Researcher: The site on our target, a bacterial YHS domain-containing protein, mixes aromatic, polar and charged side chains across helices and loops. How can a minibinder cover such a surface and still compensate for the water it displaces?

The target, possibly a single domain, is: MKLTILRLTIFALFSVTTAFAQQSTVFAPSGKAIRGYDPVAYFTEGKPVQGDSTLSYNYQGANWYFATAQNRDAFKAEPEKYAPQYGGYCAYGTSQGHKAPTEADAWTIENGKLYFNYNKKVQTLWNKDRPGNIQKANTNWPAIKDKDGH

The starting binder is: MEEVYEALEEYRDRFSRRTYSRLERLVRAAENGAELEELLDAAEELVKSMSDEEAEAFKEMKKELGDNMPEKLRFAFNYMLWEIEDRERAQQ

Predicted complex (target, then binder):
């Protein structure tokens, strides 16, 4: 009836608005994937290492930077091995259904996969139940990967 | 959000008037689309001002609610739980 039609119209308008808010699947502020930090170095050196803008590789619509040509070549050969989960967006946020930015120093590696968090404080929430949070994030990611990440 | 407001009303007497008002404002800010950073800053300040009794009440309320809330508020509430637990560890 009239209320039902109004609710459907509002729902459809909301859906159209969501479609206009397309966003990159990769967290790439200023066009630099994961703030320009080398994703391979997290595995090989166990710390954040800033990449060199002259050593880059385009992957999933974003520019990834590397500290060495060796790291770039390793990433190019096996991007799924080194690219962070959830496009480098906050893993805890993803487990809650929300796409959020990350800080380079808030990372974890679990079962050979790289994860980032909003900051080190949120990282402690992530760490309280990594397996459970990973399961939730894996379930949520397909539906949110193209949403506005604010 | 109906479940969140119902839980707030159920636990109203467990919070001081100021704490309840601030908690309600945080919930409304989340509902109205406030940025995540704003919500987390408010959440941190709110926990700092809670008595131990109020912190326990919040933990009980959140346990009853579970994850039945929109994603941004869920993030903020779980952040508050972490702040409370961290405070409790520091008191040992």
């Amino acid at each position: 009836m009239k209320l039902t039609i109004l609710r459907l119209t509002i729902f459809a308008l909301f859906s159209v608005t969501t479609a206009f808010a397309q966003q990159s699947t990769v967290f790439a502020p200023s066009g630099k994937a994961i703030r320009g930090y080398d994703p391979v170095a997290y595995f090989t050196e166990g710390k954040p290492v800033q990449g060199d803008s002259t050593l880059s590789y385009n992957y999933q619509g974003a520019n990834w930077y590397f500290a060495t040509a060796q790291n770039r070549d390793a990433f190019k050969a096996e991007p799924e091995k080194y690219a962070p989960q959830y496009g480098g967006y906050c893993a805890y946020g993803t487990s809650q259904g929300h796409k959020a930015p990350t800080e380079a120093d808030a990372w974890t590696i679990e079962n050979g996969k790289l994860y980032f968090n909003y900051n080190k404080k949120v990282q402690t929430l992530w760490n309280k139940d990594r397996p459970g949070n990973i399961q939730k994030a894996n379930t949520n990611w397909p539906a949110i990967k193209d949403k506005d990440g604010h | 959000m109906e479940e969140v407001y119902e839980a707030l009303e159920e636990y109203r007497d467990r919070f001081s008037r100021r704490t309840y008002s601030r908690l309600e404002r945080l919930v409304r800010a989340a509902e109205n689309g406030a940025e995540l950073e704003e919500l987390l800053d408010a959440a941190e300040e709110l926990v700092k001002s809670m008595s131990d009794e109020e912190a326990e009440a919040f933990k009980e309320m959140k346990k009853e609610l579970g994850d039945n809330m929109p994603e941004k508020l869920r993030f903020a509430f779980n952040y508050m739980l972490w702040e409370i637990e961290d405070r409790e560890r520091a008191q040992q």

Modeller: Every structure and binding effect here is a computed estimate, untested by experiment. The starting binder has no reliably modelled position on the target.

Researcher: How would you describe the predicted impact of the binder mutation p.Trp82Phe?

Modeller: Negative, most likely. The ring at this position in helix 5 becomes smaller and loses its hydrogen-bond donor. Neither version docks convincingly, so the comparison is uncertain and contacts cannot explain it. The starting design remains the running best.

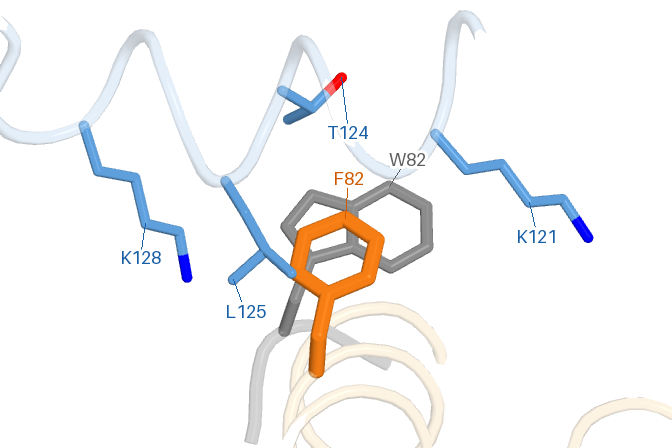
Binder mutation p.Trp82Phe is shown with target Lys121, Thr124, Leu125 and Lys128, with the old side chain gray, the new one orange and target residues blue. Here and below, any dashes link polar atoms that lie close in one sampled model; a bond that most other predictions lack is treated as absent in the text.

Researcher: Characterise the predicted binding outcome of p.Glu71Pro/p.Trp82Tyr.

Modeller: Greatly improved, and a credible complex appears. In binder helix 5, Pro71 rests against target Gly97 and His98, while Tyr82 lies against target Lys121, Thr124 and Leu125. Proline's compact, rigid ring may suit that loop, and tyrosine offers a packing face with a polar tip, but their contributions cannot be separated. This becomes the running best.

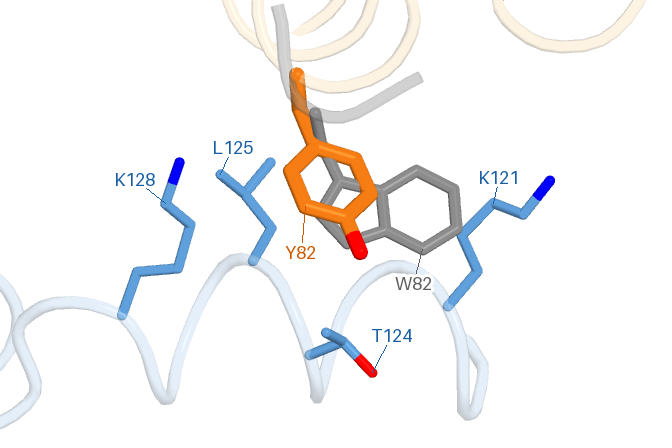
The p.Trp82Tyr mutation is shown with target Lys121, Thr124, Leu125 and Lys128.

Researcher: Could p.Lys72Asn weaken the interaction with the target?

Modeller: Yes, it is predicted to weaken it severely. Binder Lys72, in helix 5, lies along target His98 and hydrogen-bonds to the backbone of target His150. The shorter asparagine loses that bond and only grazes His98, which binder Phe75 now contacts. In this setting, lysine's reach seems to matter, and Lys72 stays.

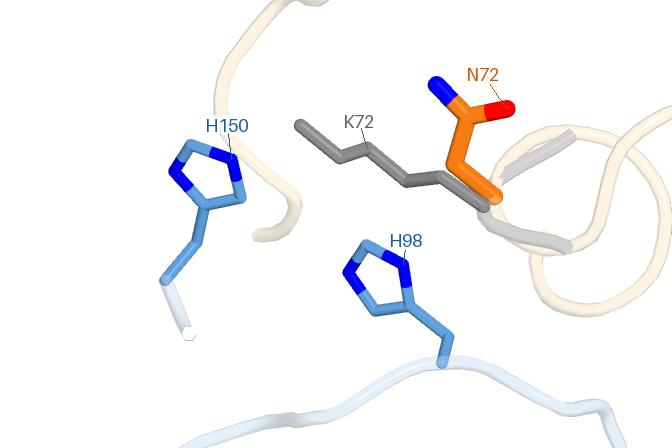
The p.Lys72Asn mutation is shown with target His98 and His150.

Researcher: Hypothetically, would p.Glu44Gln/p.Glu85Asn make the predicted binding worse or better?

Modeller: Worse. Binder Glu44 in helix 3 forms a salt bridge with target Lys121, and Glu85 in helix 5 does so with target Lys128. Gln44 keeps only a glancing contact and Asn85 has no lasting one. Binder Phe75 also leaves target Gln96. Neutral amides probably serve these lysines less well than acids do, though neither mutation is isolated. Both are dropped.

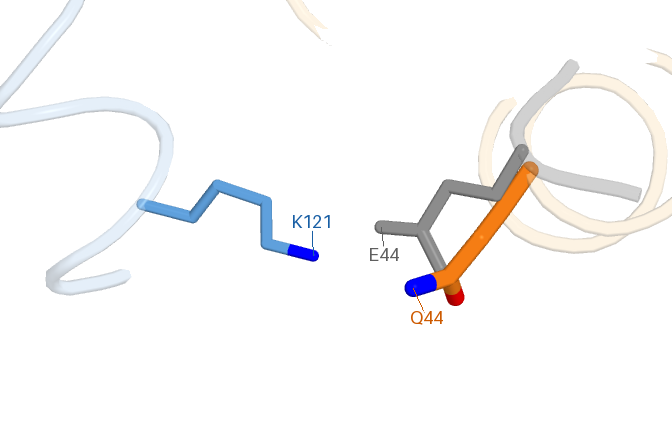
The p.Glu44Gln mutation is shown with target Lys121.

Researcher: What impact do you expect from p.Arg74Lys/p.Tyr79Phe?

Modeller: Negative, most likely. In binder helix 5, Arg74 lies against target Gln96 and hydrogen-bonds to its backbone, whereas lysine retains only the packing. Phe79 contacts target Lys121 and Val122 just as Tyr79 does, while binder Leu36 loses touch with target His98. The missing hydrogen bond is a plausible cause, but removing tyrosine's hydroxyl could contribute. The running best stands.

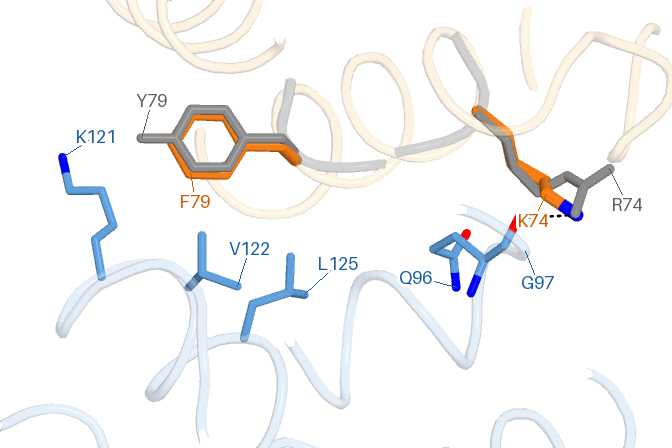
The p.Arg74Lys/p.Tyr79Phe mutations are shown with target Gln96, Gly97, Lys121, Val122 and Leu125.

Researcher: Characterise the modelled outcome of p.Asn78Tyr.

Modeller: Severely impaired binding. Binder Asn78, in helix 5, hydrogen-bonds to target Gln96. Tyrosine replaces that bond with packing against target Tyr92 and Gln96, and binder Phe75 loses its own contact with Gln96. I infer that a small polar side chain fits here, whereas a bulky ring disturbs its neighbours. Asn78 is retained.

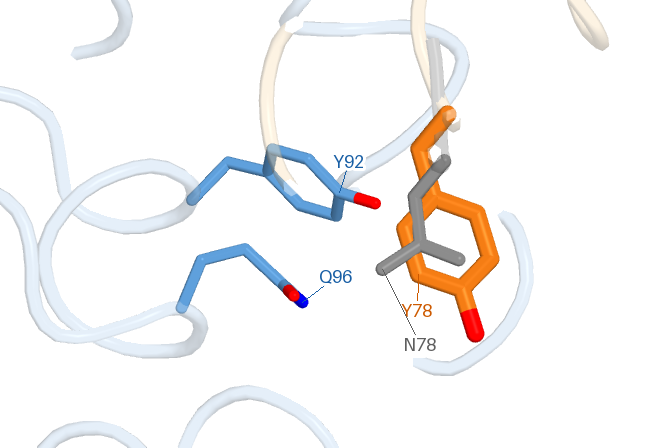
The p.Asn78Tyr mutation is shown with target Tyr92 and Gln96.

Researcher: Could p.Glu35Gln weaken the interaction?

Modeller: Unlikely; the prediction is that it strengthens it. Binder Glu35 sits in a loop and has no persistent partner on the target, whereas Gln35 settles against target His150. The side chains are similar in size, so losing the charge may make that approach easier. This design is the new running best.

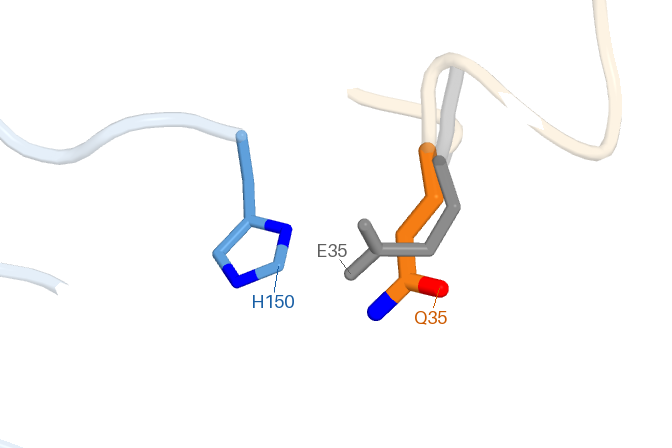
The p.Glu35Gln mutation is shown with target His150.

Researcher: Would p.Pro71Asp/p.Arg74Lys make this binder worse or better in the predictions?

Modeller: Much worse, with no dependable docking left. Binder Pro71 had covered target Gly97 and His98, and Arg74 had bonded to the backbone of target Gln96. Aspartate may be costly to bury against that loop, and lysine already lacked the backbone bond in an earlier design. The blame cannot be divided, and neither mutation is kept.

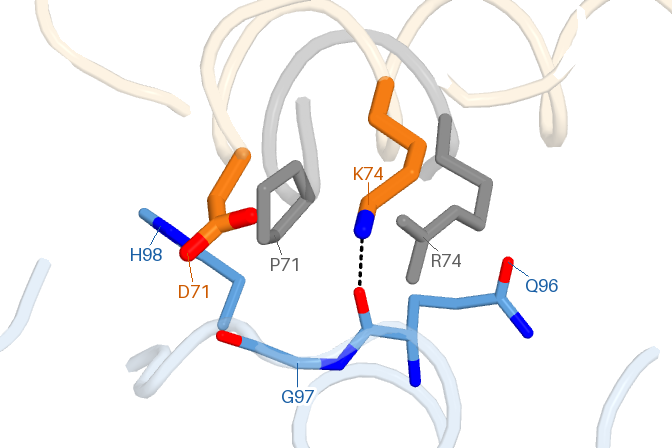
The p.Pro71Asp/p.Arg74Lys mutations are shown with target Gln96, Gly97 and His98.

Researcher: How would you describe the expected impact of p.Arg74Met?

Modeller: Strongly negative, most likely. Methionine still lies against target Gln96 but cannot donate a hydrogen bond to its backbone. Binder Phe75 also loses Gln96, and a new hydrogen bond from binder Tyr82 to target Thr124 does not compensate. This single mutation suggests that arginine's guanidinium group supplies something packing alone cannot. Arg74 stays.

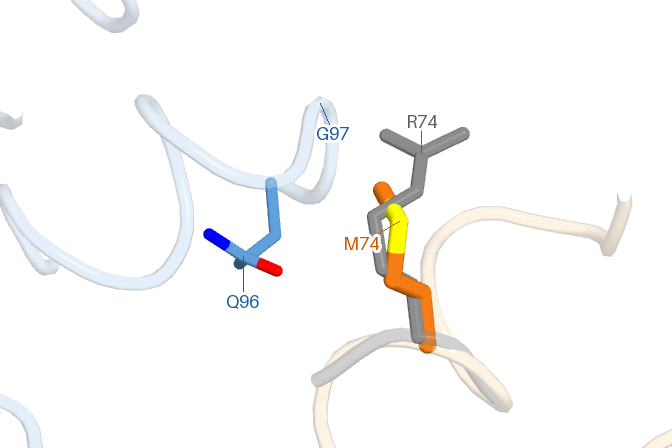
The p.Arg74Met mutation is shown with target Gln96 and Gly97.

Researcher: Characterise the computed binding outcome of p.Leu36Val/p.Lys72Thr.

Modeller: Heavily impaired, and the binder's placement becomes unreliable. Binder Leu36, in helix 3, had contacted target His98 and Tyr118, while Lys72 reached His98 and the target His150 backbone. Shortening both may withdraw too much support around His98, but without a trustworthy structure that is conjecture. The running best is unchanged.

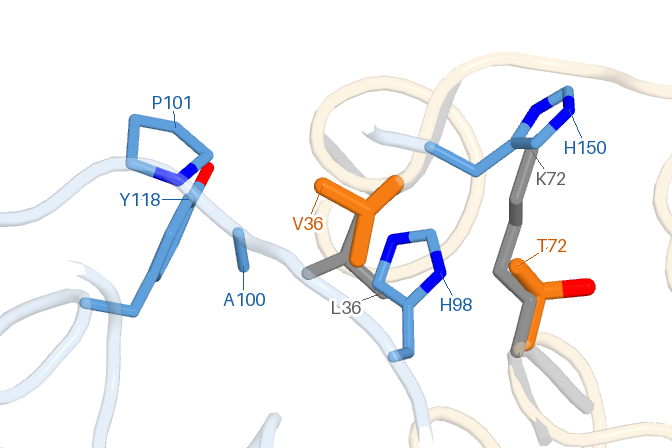
The p.Leu36Val/p.Lys72Thr mutations are shown with target His98, Ala100, Pro101, Tyr118 and His150.

Researcher: Could p.Leu36Ile weaken the interaction?

Modeller: Unlikely; it should strengthen it, according to the model. Isoleucine keeps the contact with target His98 and trades target Tyr118 for His150, while neighbouring binder Glu37 takes up Tyr118. With size and hydrophobicity essentially unchanged, the gain probably comes from shape, as isoleucine branches nearer the backbone. Ile36 joins the running best.

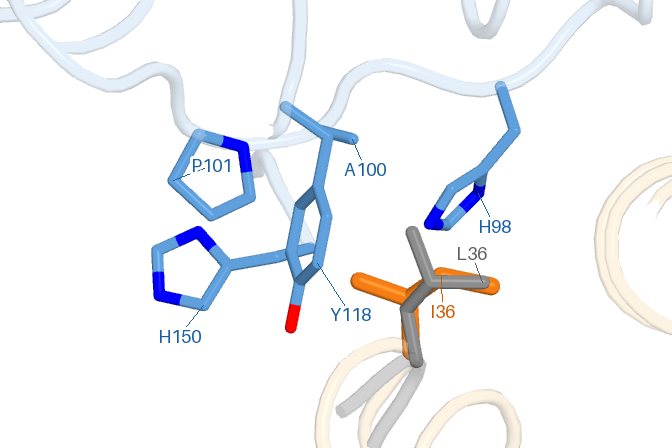
The p.Leu36Ile mutation is shown with target His98, Ala100, Pro101, Tyr118 and His150.

Researcher: Hypothetically, would p.Ile36Thr make the predicted binding worse or better?

Modeller: Neither, to any clear degree. Where isoleucine simply packs against target His98 and His150, threonine hydrogen-bonds to His98 and the His150 backbone and touches target Pro101 and Tyr118. Binder Asn78 gains a bond to target Tyr92, Phe75 shifts from target Gln96 towards His98 and Ala100, and Glu37 loses Tyr118. The new bonds may only repay the cost of shedding water. Ile36 remains.

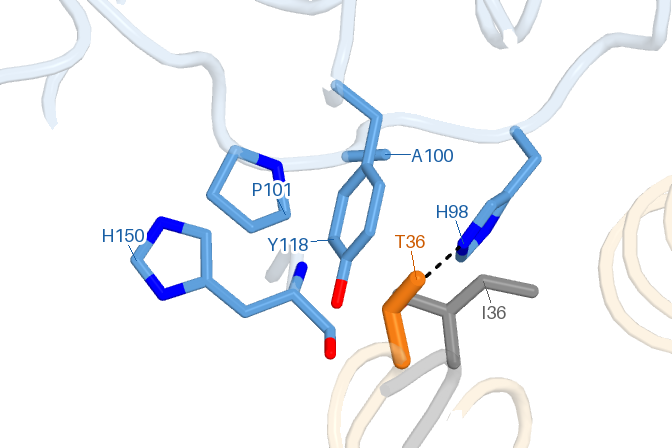
The p.Ile36Thr mutation is shown with target His98, Ala100, Pro101, Tyr118 and His150.

Researcher: How would you describe the predicted impact of p.Glu37Ile/p.Arg74Glu?

Modeller: Very negative, most likely, with no convincing complex. Binder Glu37, in helix 3, had rested on target Pro101 and Tyr118. At binder position 74, glutamate reverses the charge and cannot replace arginine as a donor to the target Gln96 backbone. That fits the other Arg74 replacements, but Ile37's own effect is unknown. Both are discarded.

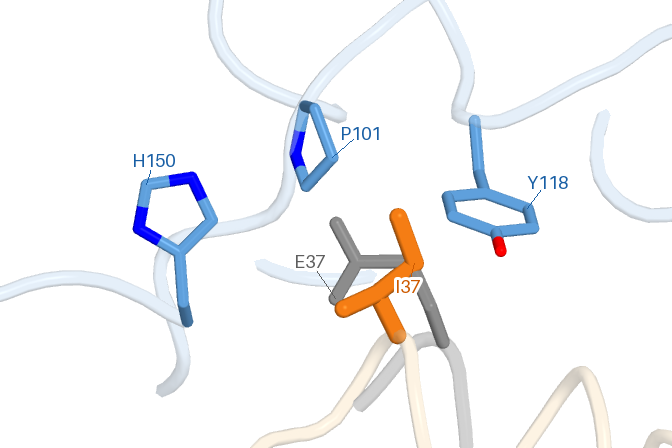
The p.Glu37Ile mutation is shown with target Pro101, Tyr118 and His150.

Researcher: Characterise the predicted binding outcome of p.Lys72Asn/p.Tyr82Asp.

Modeller: Improved. Binder Tyr82 had packed against target Lys121, Thr124, Leu125 and Lys128. Asp82 keeps Leu125 and forms salt bridges with both lysines, as binder Asp86 now does too. This apparently outweighs binder Glu44 losing Lys121, and Gln35 and Ile36 losing target His150. Asn72 maintains the packing on target His98.

Researcher: How does that square with p.Lys72Asn on its own?

Modeller: In the design just before this one, Lys72 already lacks its bond to His150, so there may be less to lose. Charge pairing is the likelier source of the gain, although neither mutation is isolated here. Both enter the running best.

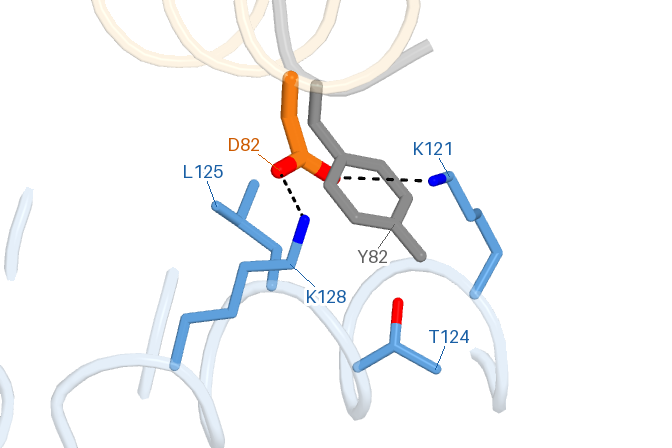
The p.Tyr82Asp mutation is shown with target Lys121, Thr124, Leu125 and Lys128.

Researcher: Could p.Ile36Leu/p.Glu83Gln weaken the interaction?

Modeller: Yes, weaker binding is predicted. Binder Leu36 keeps target His98 and Tyr118 but misses the Ala100 that isoleucine now touches, and Glu37 loses Tyr118. In binder helix 5, Glu83 pairs with target Lys121, whereas Gln83 has no steady partner. Binder Asp82 and Asp86 also lose Lys121, although Glu44 regains it. Poorer fit and a disrupted acidic cluster may both contribute, and the running best holds.

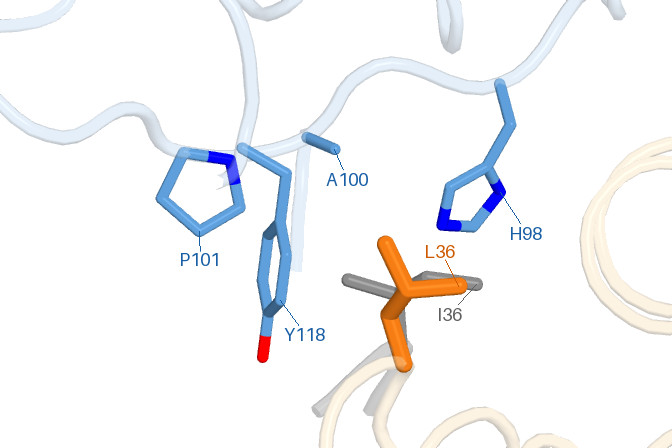
The p.Ile36Leu mutation is shown with target His98, Ala100, Pro101 and Tyr118.

Researcher: Would p.Asn72Glu/p.Asp82Tyr make the modelled binding worse or better?

Modeller: Far worse. Binder Glu72 only brushes target His98, where asparagine had packed. Tyr82 contacts target Thr124 and Leu125, but the salt bridges from binder positions 82 and 86 to target Lys121 and Lys128 vanish. Binder Glu44 and Glu85 pick up those lysines without rescuing the design. Since tyrosine served in earlier designs, Glu72 may well share responsibility. Neither is kept.

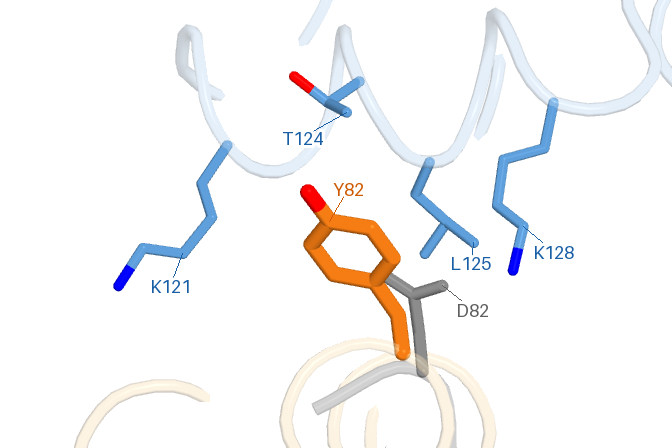
The p.Asp82Tyr mutation is shown with target Lys121, Thr124, Leu125 and Lys128.

Researcher: Which design is best overall?

Modeller: The one carrying p.Glu35Gln/p.Leu36Ile/p.Glu71Pro/p.Lys72Asn/p.Trp82Asp relative to the start. Its interface is confidently modelled, and its predicted binding is far better.

Its sequence is: MEEVYEALEEYRDRFSRRTYSRLERLVRAAENGAQIEELLDAAEELVKSMSDEEAEAFKEMKKELGDNMPPNLRFAFNYMLDEIEDRERAQQ

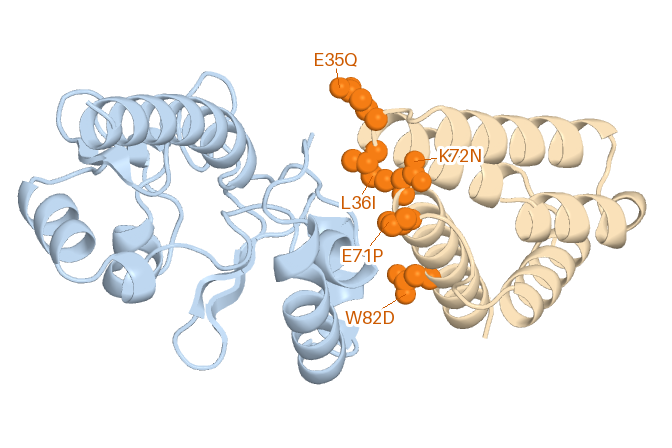
The whole final complex is shown with the target pale blue, the binder pale orange and side chains that differ from the start as orange spheres.

Researcher: What does this target want from a binder?

Modeller: The predictions favor a helix that matches each patch in turn. Compact Pro71 meets target Gly97 and His98, while Arg74 and Asn78 hydrogen-bond to target Gln96. Binder Phe75, never varied, packs against target Cys90, Tyr92, Gly93, Gln96 and Val122, and Tyr79 covers Lys121 and Val122. Further along, acidic Asp82, Glu83 and Asp86 face target Lys121 and Lys128. Binder Arg89 puts a like charge near Lys128, with unknown effect.

From helix 3, binder Ile36, Glu37 and Leu40 cover target Tyr118, with Ile36 also reaching His98 and Ala100. Position 36 favors isoleucine over leucine, with threonine comparable, and glutamine is preferred to glutamate at 35. Position 72 depends on its surroundings, but the better designs keep it against His98.

The predictions argue against replacing Arg74, putting a bulky ring at 78, or neutralising acids paired with the lysines. Designs with an acid at 71 or 72 also fare badly, though always alongside another mutation.